Fitting a nanobody to a mixed surface on GrpE

A surface that mixes charged and oily groups poses a chemical problem: a binder has to cover the hydrocarbon without stranding the charges. This site on Acidaminococcus GrpE, a nucleotide exchange factor, combined a charged helix, partly hydrophobic strands and neighboring loops. All structures here were modeled, so every effect on binding is a prediction.

Target sequence: MSELEGAFIQVILESWRFAKGYSKLVEKLDLLERQKYRGRYDWYLRKLREQAERAGFVLKEYDEGTVYDPGMAVKALNADEFPEGTSLVVEQMVEPIILRTDGQLVKLGTILVRGKA

Starting nanobody: QVQLQESGGGLVQAGGSLRLTCALSERTSDDVLLGWFRQPPGKEREFVASLYGRSGRTHYTDSVKGRFTISRDNAENTLYLQMNSLKTEDTAVYYCAALPLNRLGPSRSLHYWGQGTQVTVSS

Predicted starting complex, target first:
């Protein structure tokens, strides 16, 4: 992987993380304002994904509540905080999975997990 | 989940054309990467072409640029690979594939794969 590709991937990751932070603030707003600013969040993520596509990358995520399996293409940052044998689910994507256009894995995603209620 | 079924393979002389078709069992969201791969005799499966569902942007492996065209028909829920100016080196089993990019549903697999269709190019 070239230094330029590596730098671009880091810009994408930081931008994705910023958008997630923005989304969390938007969810605290009153209903009318929330709807207004959700559109800006959706637009921003779409544009970010478009630029990744142009550079030959795709971003993949798992939904909250997805059953966690160690064979998934993610690192679970807090999995060691749970007793062995605990059933875990995705609580939050911290970083998306990054793939090339042919589906080759470039970078594992990063998640937080929680115990299955 | 989506199932994929390829058709349109066959025997063709070098310089000829074929159009491969991939029927998807259900409409996918636009947040999908669609693609064609091929496995030549005695070799590993290799990338041929991809198409982003939302943007329509395409990518091709160098050896097929200018000769192959990936496209889709949303109304028919069908992915195509138009193959022109075929060479004996294009002989392979061709697979269509779909990689969901959105957050919908759990998935342990990155791609959904078709079962493949044989393309044989004779000299």
């Amino acid at each position: 992987m070239s230094e330029l590709e590596g730098a671009f991937i880091q810009v994408i990751l930081e931008s994705w993380r910023f958008a997630k932070g923005y989304s969390k603030l938007v969810e605290k707003l009153d209903l009318l304002e929330r709807q207004k600013y959700r559109g800006r969040y959706d637009w921003y993520l779409r544009k970010l994904r478009e630029q990744a596509e142009r550079a030959g990358f795709v971003l993949k995520e798992y939904d909250e509540g997805t059953v966690y399996d160690p064979g998934m293409a993610v690192k679970a940052l807090n999995a060691d905080e749970f007793p062995e044998g605990t059933s875990l689910v995705v609580e939050q994507m911290v970083e998306p999975i990054i793939l090339r256009t042919d589906g080759q894995l470039v970078k594992l995603g990063t998640i937080l997990v929680r115990g299955k209620a | 989940q989506v199932q994929l079924q390829e058709s349109g393979g066959g025997l063709v002389q070098a310089g000829g054309s074929l159009r491969l078709t991939c029927a998807l069992s259900e409409r996918t969201s636009d947040d999908v990467l669609l693609g064609w791969f091929r496995q030549p005799p005695g070799k590993e499966r290799e990338f041929v072409a991809s198409l982003y569902g939302r943007s329509g942007r395409t990518h091709y492996t160098d050896s097929v640029k200018g000769r192959f065209t990936i496209s889709r028909d949303n109304a028919e829920n069908t992915l195509y690979l138009q193959m022109n100016s075929l060479k004996t080196e294009d002989t392979a089993v061709y697979y269509c594939a779909a990689l969901p990019l959105n957050r919908l549903g759990p998935s342990r697999s990155l791609h959904y794969w078709g079962q493949g269709t044989q393309v044989t190019v004779s000299s």

Numbering is sequential along each chain, and residues belong to the nanobody unless labeled as the target's. Each design was built on the template, the best sequence so far.

1. The first design changed L to I at position 33, Y to G at 52 and H to G at 59. L33 and H59 had rested on target T101, and Y52 on target E53 and V58; H59 also hydrogen-bonded to that E53's backbone. The model suggested that these mutations hindered recognition. No reliable pose emerged, perhaps because two contacting rings had been removed together.

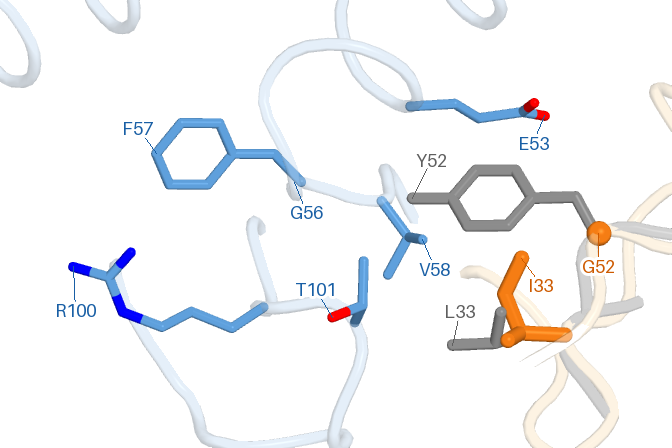
L33I and Y52G, overlaid on the template pose near target E53, V58 and T101, with old side chains gray, new ones orange and target residues blue. Throughout, dashed lines are the polar contacts of just the one model drawn; the text counts only contacts that most of the models share.

2. Next came L to D at position 33 in CDR1 and G to A at 105 in CDR3. L33 had leaned on target T101, while G105 had no consistent partner. Predicted binding declined. The model could not place the nanobody confidently; a charge may have been a poor substitute for leucine's packing.

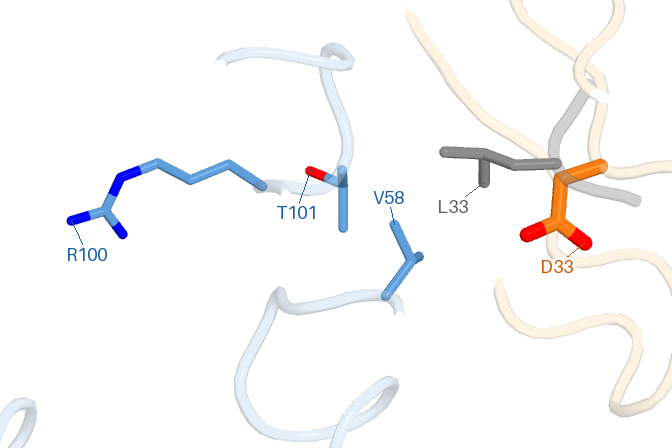
L33D, overlaid on the template pose beside target V58 and T101.

3. This design changed H to D at position 59, which touched target E53 and T101, and P to D at 106, which lacked a steady contact. It was predicted to engage GrpE worse than the template. The pose was uncertain, and added negative charge near target E53 was one possible cause.

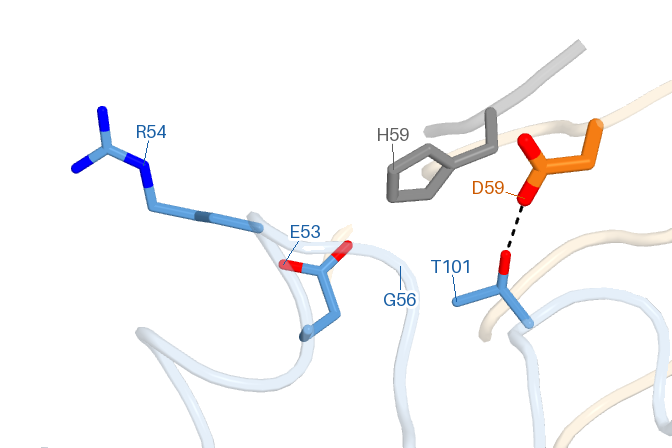
H59D with target E53, R54 and T101.

4. The mutations were R to I at position 57, N to E at 102 and G to L at 105. R57 in CDR2 had packed against target E53 and R54, close to the latter's positive charge. N102 had grazed target E61, and G105 had no regular partner. The model suggested greatly enhanced recognition, and this became the template. In a shifted pose, I57 lay against target E50 and E53, L105 met target G71, and E102 brushed target K60 and Y62. D31 gained a salt bridge to target K60, while several CDR3 contacts rearranged. Relief of charge repulsion and added packing plausibly helped, though no mutation was tested alone.

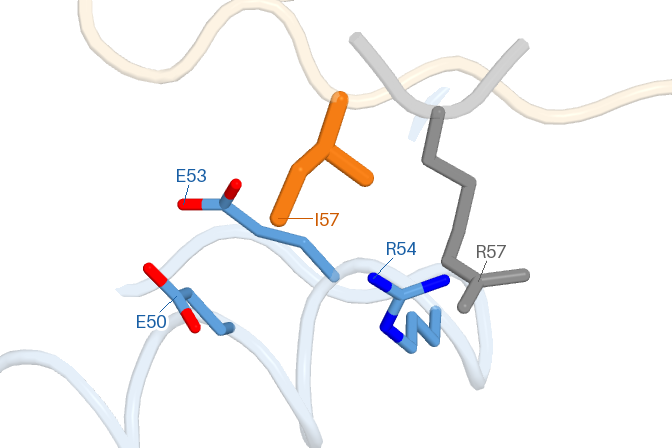
R57I against target E50, E53 and R54.

5. In CDR3, R became G at position 103 and P became L at 106. R103 had formed a salt bridge with target D69, and P106 had skimmed target G71, A73 and L105. Predicted binding fell sharply. No dependable pose remained; losing the arginine's contact or the proline's rigidity could have unsettled the loop.

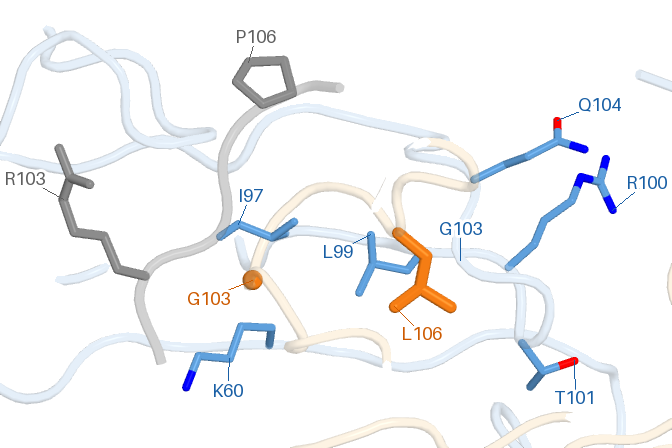
R103G and P106L, overlaid on the template pose with target K60, I97 and L99.

6. Three leucines changed: L to S at position 99, L to F at 101 and L to N at 105. They had touched target G103, target K60 and L99, and target G71, respectively. Modeled engagement was far worse than the template's. The binding geometry was unresolved, possibly because two hydrophobic contacts had turned polar.

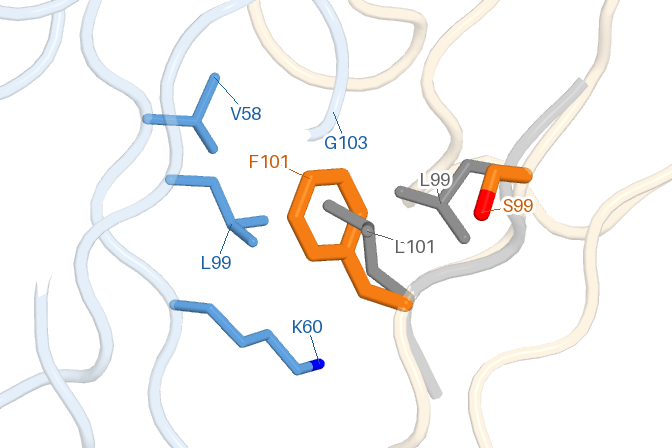
L101F and L99S, overlaid on the template pose near target V58, K60, L99 and G103.

7. This design changed Y to R at position 52, L to R at 101 and H to F at 111. Y52 had covered target E53 and V58, L101 target K60 and L99, and H111 target G103. The model suggested severely hindered recognition. It offered no trustworthy pose, but an arginine beside target K60 could have brought repulsion.

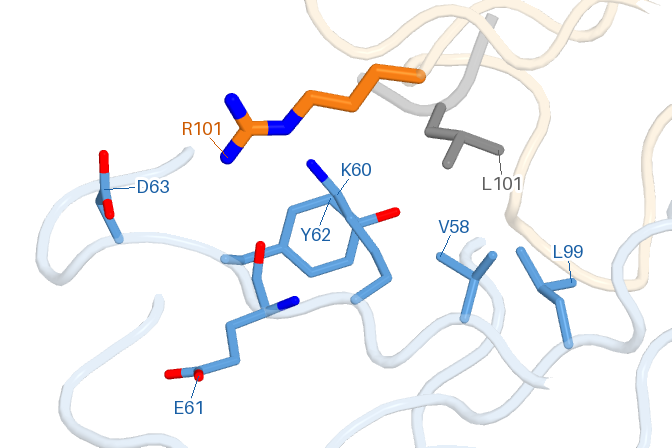
L101R, overlaid on the template pose near target V58, K60 and L99.

8. Two side chains grew: Y to W at position 52, against target E53 and V58, and L to Y at 99, against target G103. Predicted binding declined steeply. With no convincing pose to inspect, crowding was only a guess.

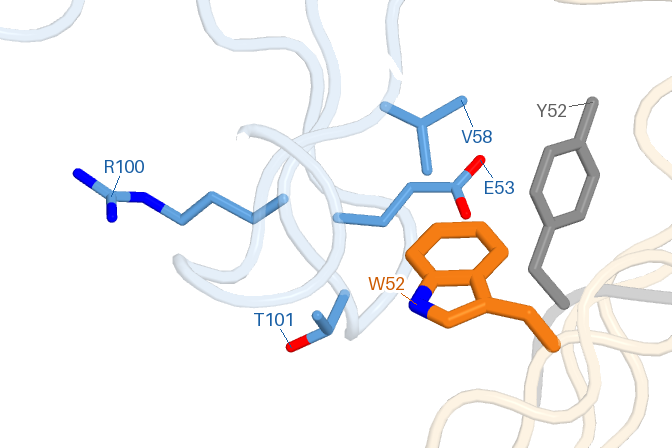
Y52W with target E53, V58 and T101.

9. Here D became E at position 31, H became W at 59 and L became E at 101. D31 had paired with target K60, H59 had touched target G56 and T101, and L101 had packed against target K60 and L99. Predicted engagement was much poorer than the template's. The nanobody found no clear placement. Glutamate might have suited the lysine, but hardly the leucine beside it.

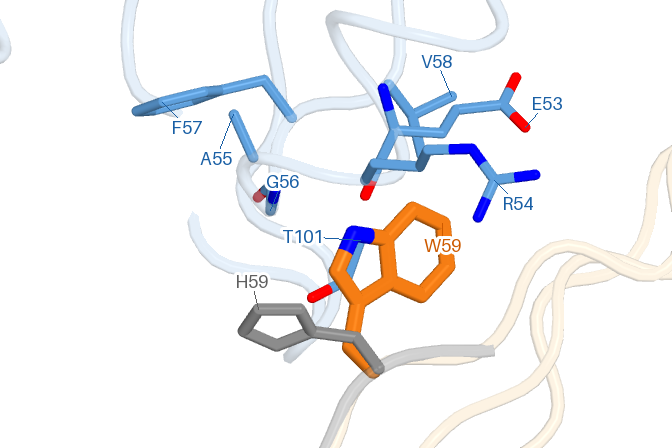
H59W, overlaid on the template pose near target E53, G56 and T101.

10. D to E at position 31 returned, with L to M at 104 and R to G at 108. D31 had bridged to target K60, and R108 had no stable partner. L104 had packed on target A73 and L99, with backbone hydrogen bonds to target Y62 and A73. The model suggested greatly weakened recognition. The pose was unreliable, though even conservative swaps could have disturbed such closely fitted contacts.

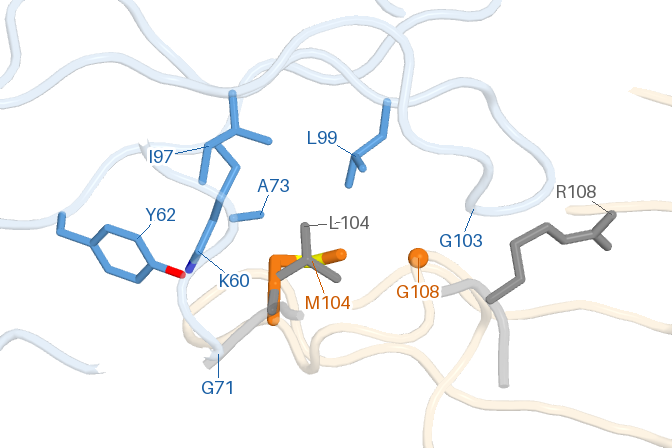
L104M and R108G with target Y62, A73, I97 and L99.

11. The mutations were L to I at position 99, beside target G103, and L to H at 101, beside target K60 and L99. Predicted binding dropped heavily. No firm pose was found; the more polar histidine may have matched the target leucine poorly.

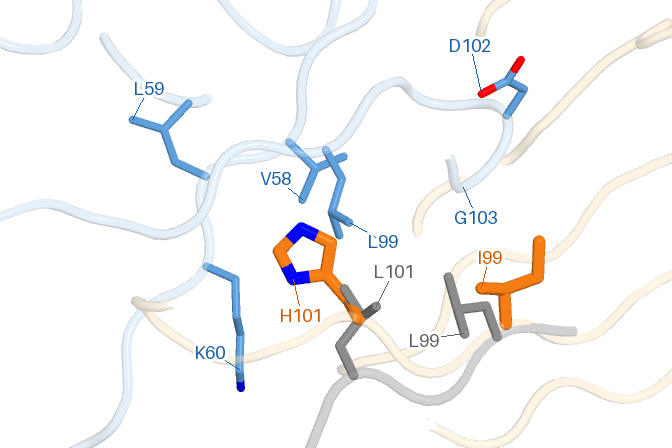
L101H and L99I, overlaid on the template pose near target K60, L99 and G103.

12. This design changed L to F at positions 101 and 105, and L to I at 104. L101 had touched target K60 and L99, L104 target Y62, A73 and L99, and L105 target G71. Computed engagement was far worse than the template's. Yet the backbone hydrogen bonds survived, F101 added target V58, and F105 added target D69 and M72. I104 lost target L99, and R54 sat near the like-charged target R49. Those costs may have mattered, but the contacts did not clearly explain so large a decline.

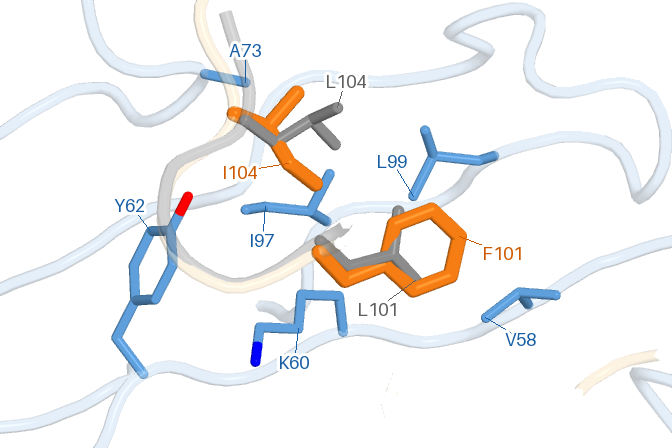
L104I and L101F with target V58, K60, A73 and L99.

13. L to I at position 99 was paired with R to G at 103, altering the contact with target G103 and removing the salt bridge to target D69. The model suggested strongly impaired recognition. The pose was again uncertain. Sharing R103G with design 5 cast suspicion on that mutation.

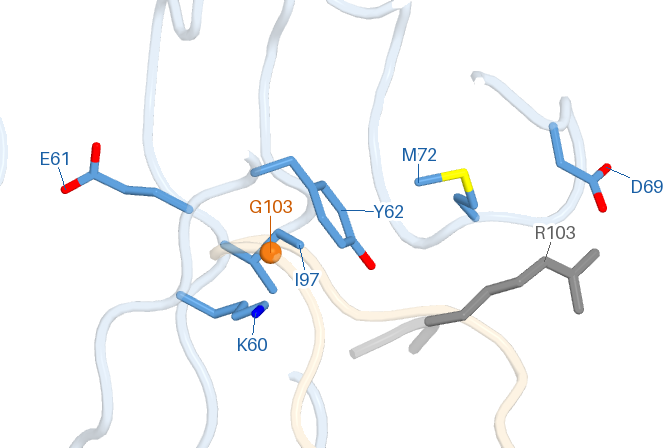
R103G, overlaid on the template pose near target D69 and M72.

14. Next were L to Y at position 33, which touched target T101, and Y to F at 52, which touched target E53 and V58. Predicted binding declined markedly. Y33 reached target V58 and hydrogen-bonded to the backbone of target T101, while F52 kept its partners and added that threonine. However, the pose shifted, and S50, L99 and L101 lost packing contacts. Local gains may have come at the expense of the wider fit.

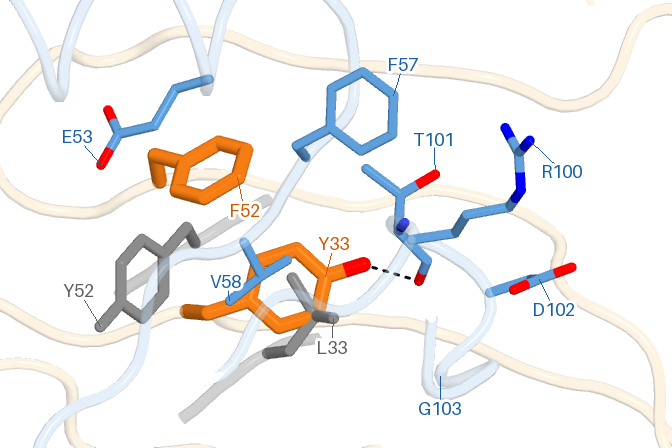
L33Y and Y52F with target E53, V58 and T101.

15. This design changed L to I at position 99, against target G103, and P to R at 106, which lightly touched target G71, A73 and L105. It was predicted to engage GrpE better and became the template. I99 only grazed target D102 and G103, but R106 hydrogen-bonded to the backbones of target P70, V74 and G71 and packed against target G71 and L108. Arginine's reach and hydrogen-bond donors probably suited this exposed backbone. Since L99I had also appeared in two poor designs, R106 was the likelier contributor, though it was never isolated.

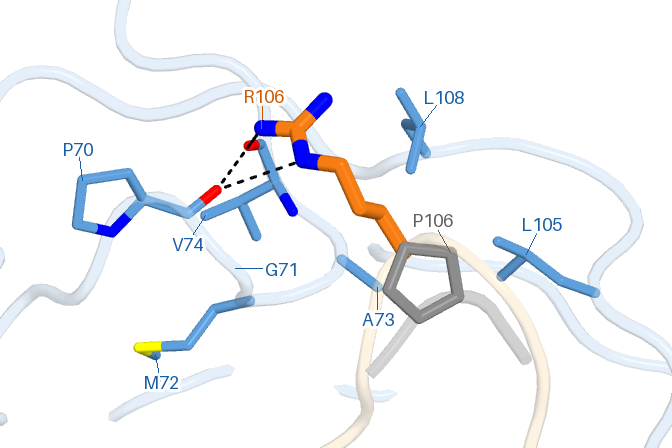
P106R among target P70, G71, V74 and L108.

16. The mutations were P to R at position 100, R to G at 103 and L to V at 104. P100 had no persistent contact, and R103 now lay on target M72. L104 had packed against target K60, I97 and L99 while bonding to target Y62 and A73. The model suggested badly hindered recognition. No credible pose resulted, plausibly because two neighboring contact residues had been shortened.

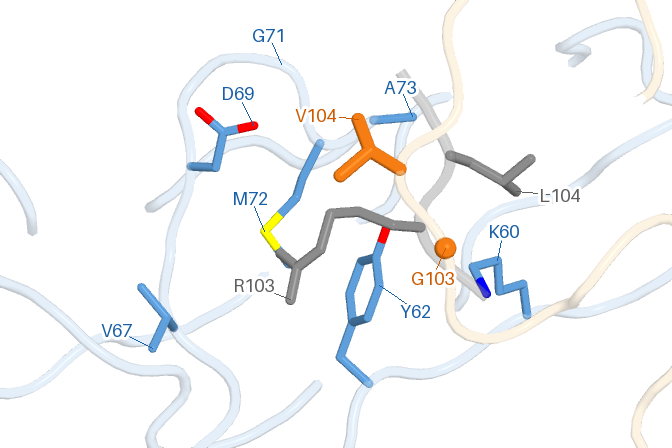
L104V and R103G, overlaid on the template pose near target K60, Y62, M72 and A73.

Design 15 was the best overall, with a confidently modeled interface and far better predicted binding than the start. It carried R57I, L99I, N102E, G105L and P106R.

Final nanobody: QVQLQESGGGLVQAGGSLRLTCALSERTSDDVLLGWFRQPPGKEREFVASLYGRSGITHYTDSVKGRFTISRDNAENTLYLQMNSLKTEDTAVYYCAAIPLERLLRSRSLHYWGQGTQVTVSS

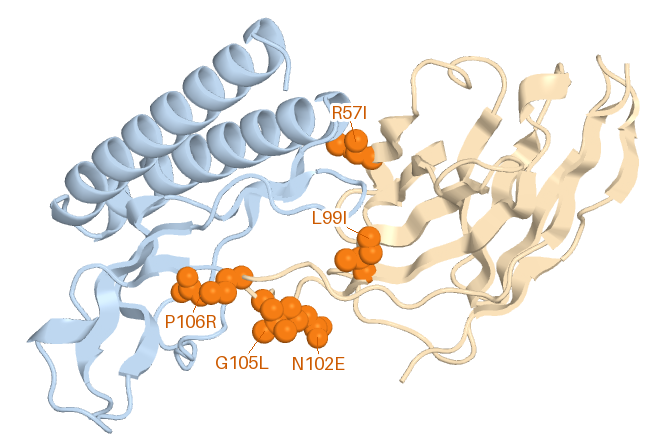
The final complex, with the target pale blue, the nanobody pale orange and the mutated side chains as orange spheres.

Along the target's helix, the predictions favored an uncharged isoleucine at 57, with Y52, S55 and H59 supplying packing and hydrogen bonds. Around target T101 and D102, they retained L33, S50 and the framework's F37 and F47. Target K60 was met by the acidic D31 and the backbone of L101. In the rest of CDR3, the favored arrangement had leucine at 104 against the target's hydrophobic strands, leucine at 105, and long arginines at 103 and 106 reaching the loop around target G71 and M72.

The predictions disfavored designs that put glycine at 103, replaced L101 or L104, or altered L33, Y52 or H59, although these mutations always came with others. Larger aromatics added contacts without improving predicted binding. Overall, the models favored aliphatic packing, hydrogen bonds to exposed target backbone, and charges kept away from their like.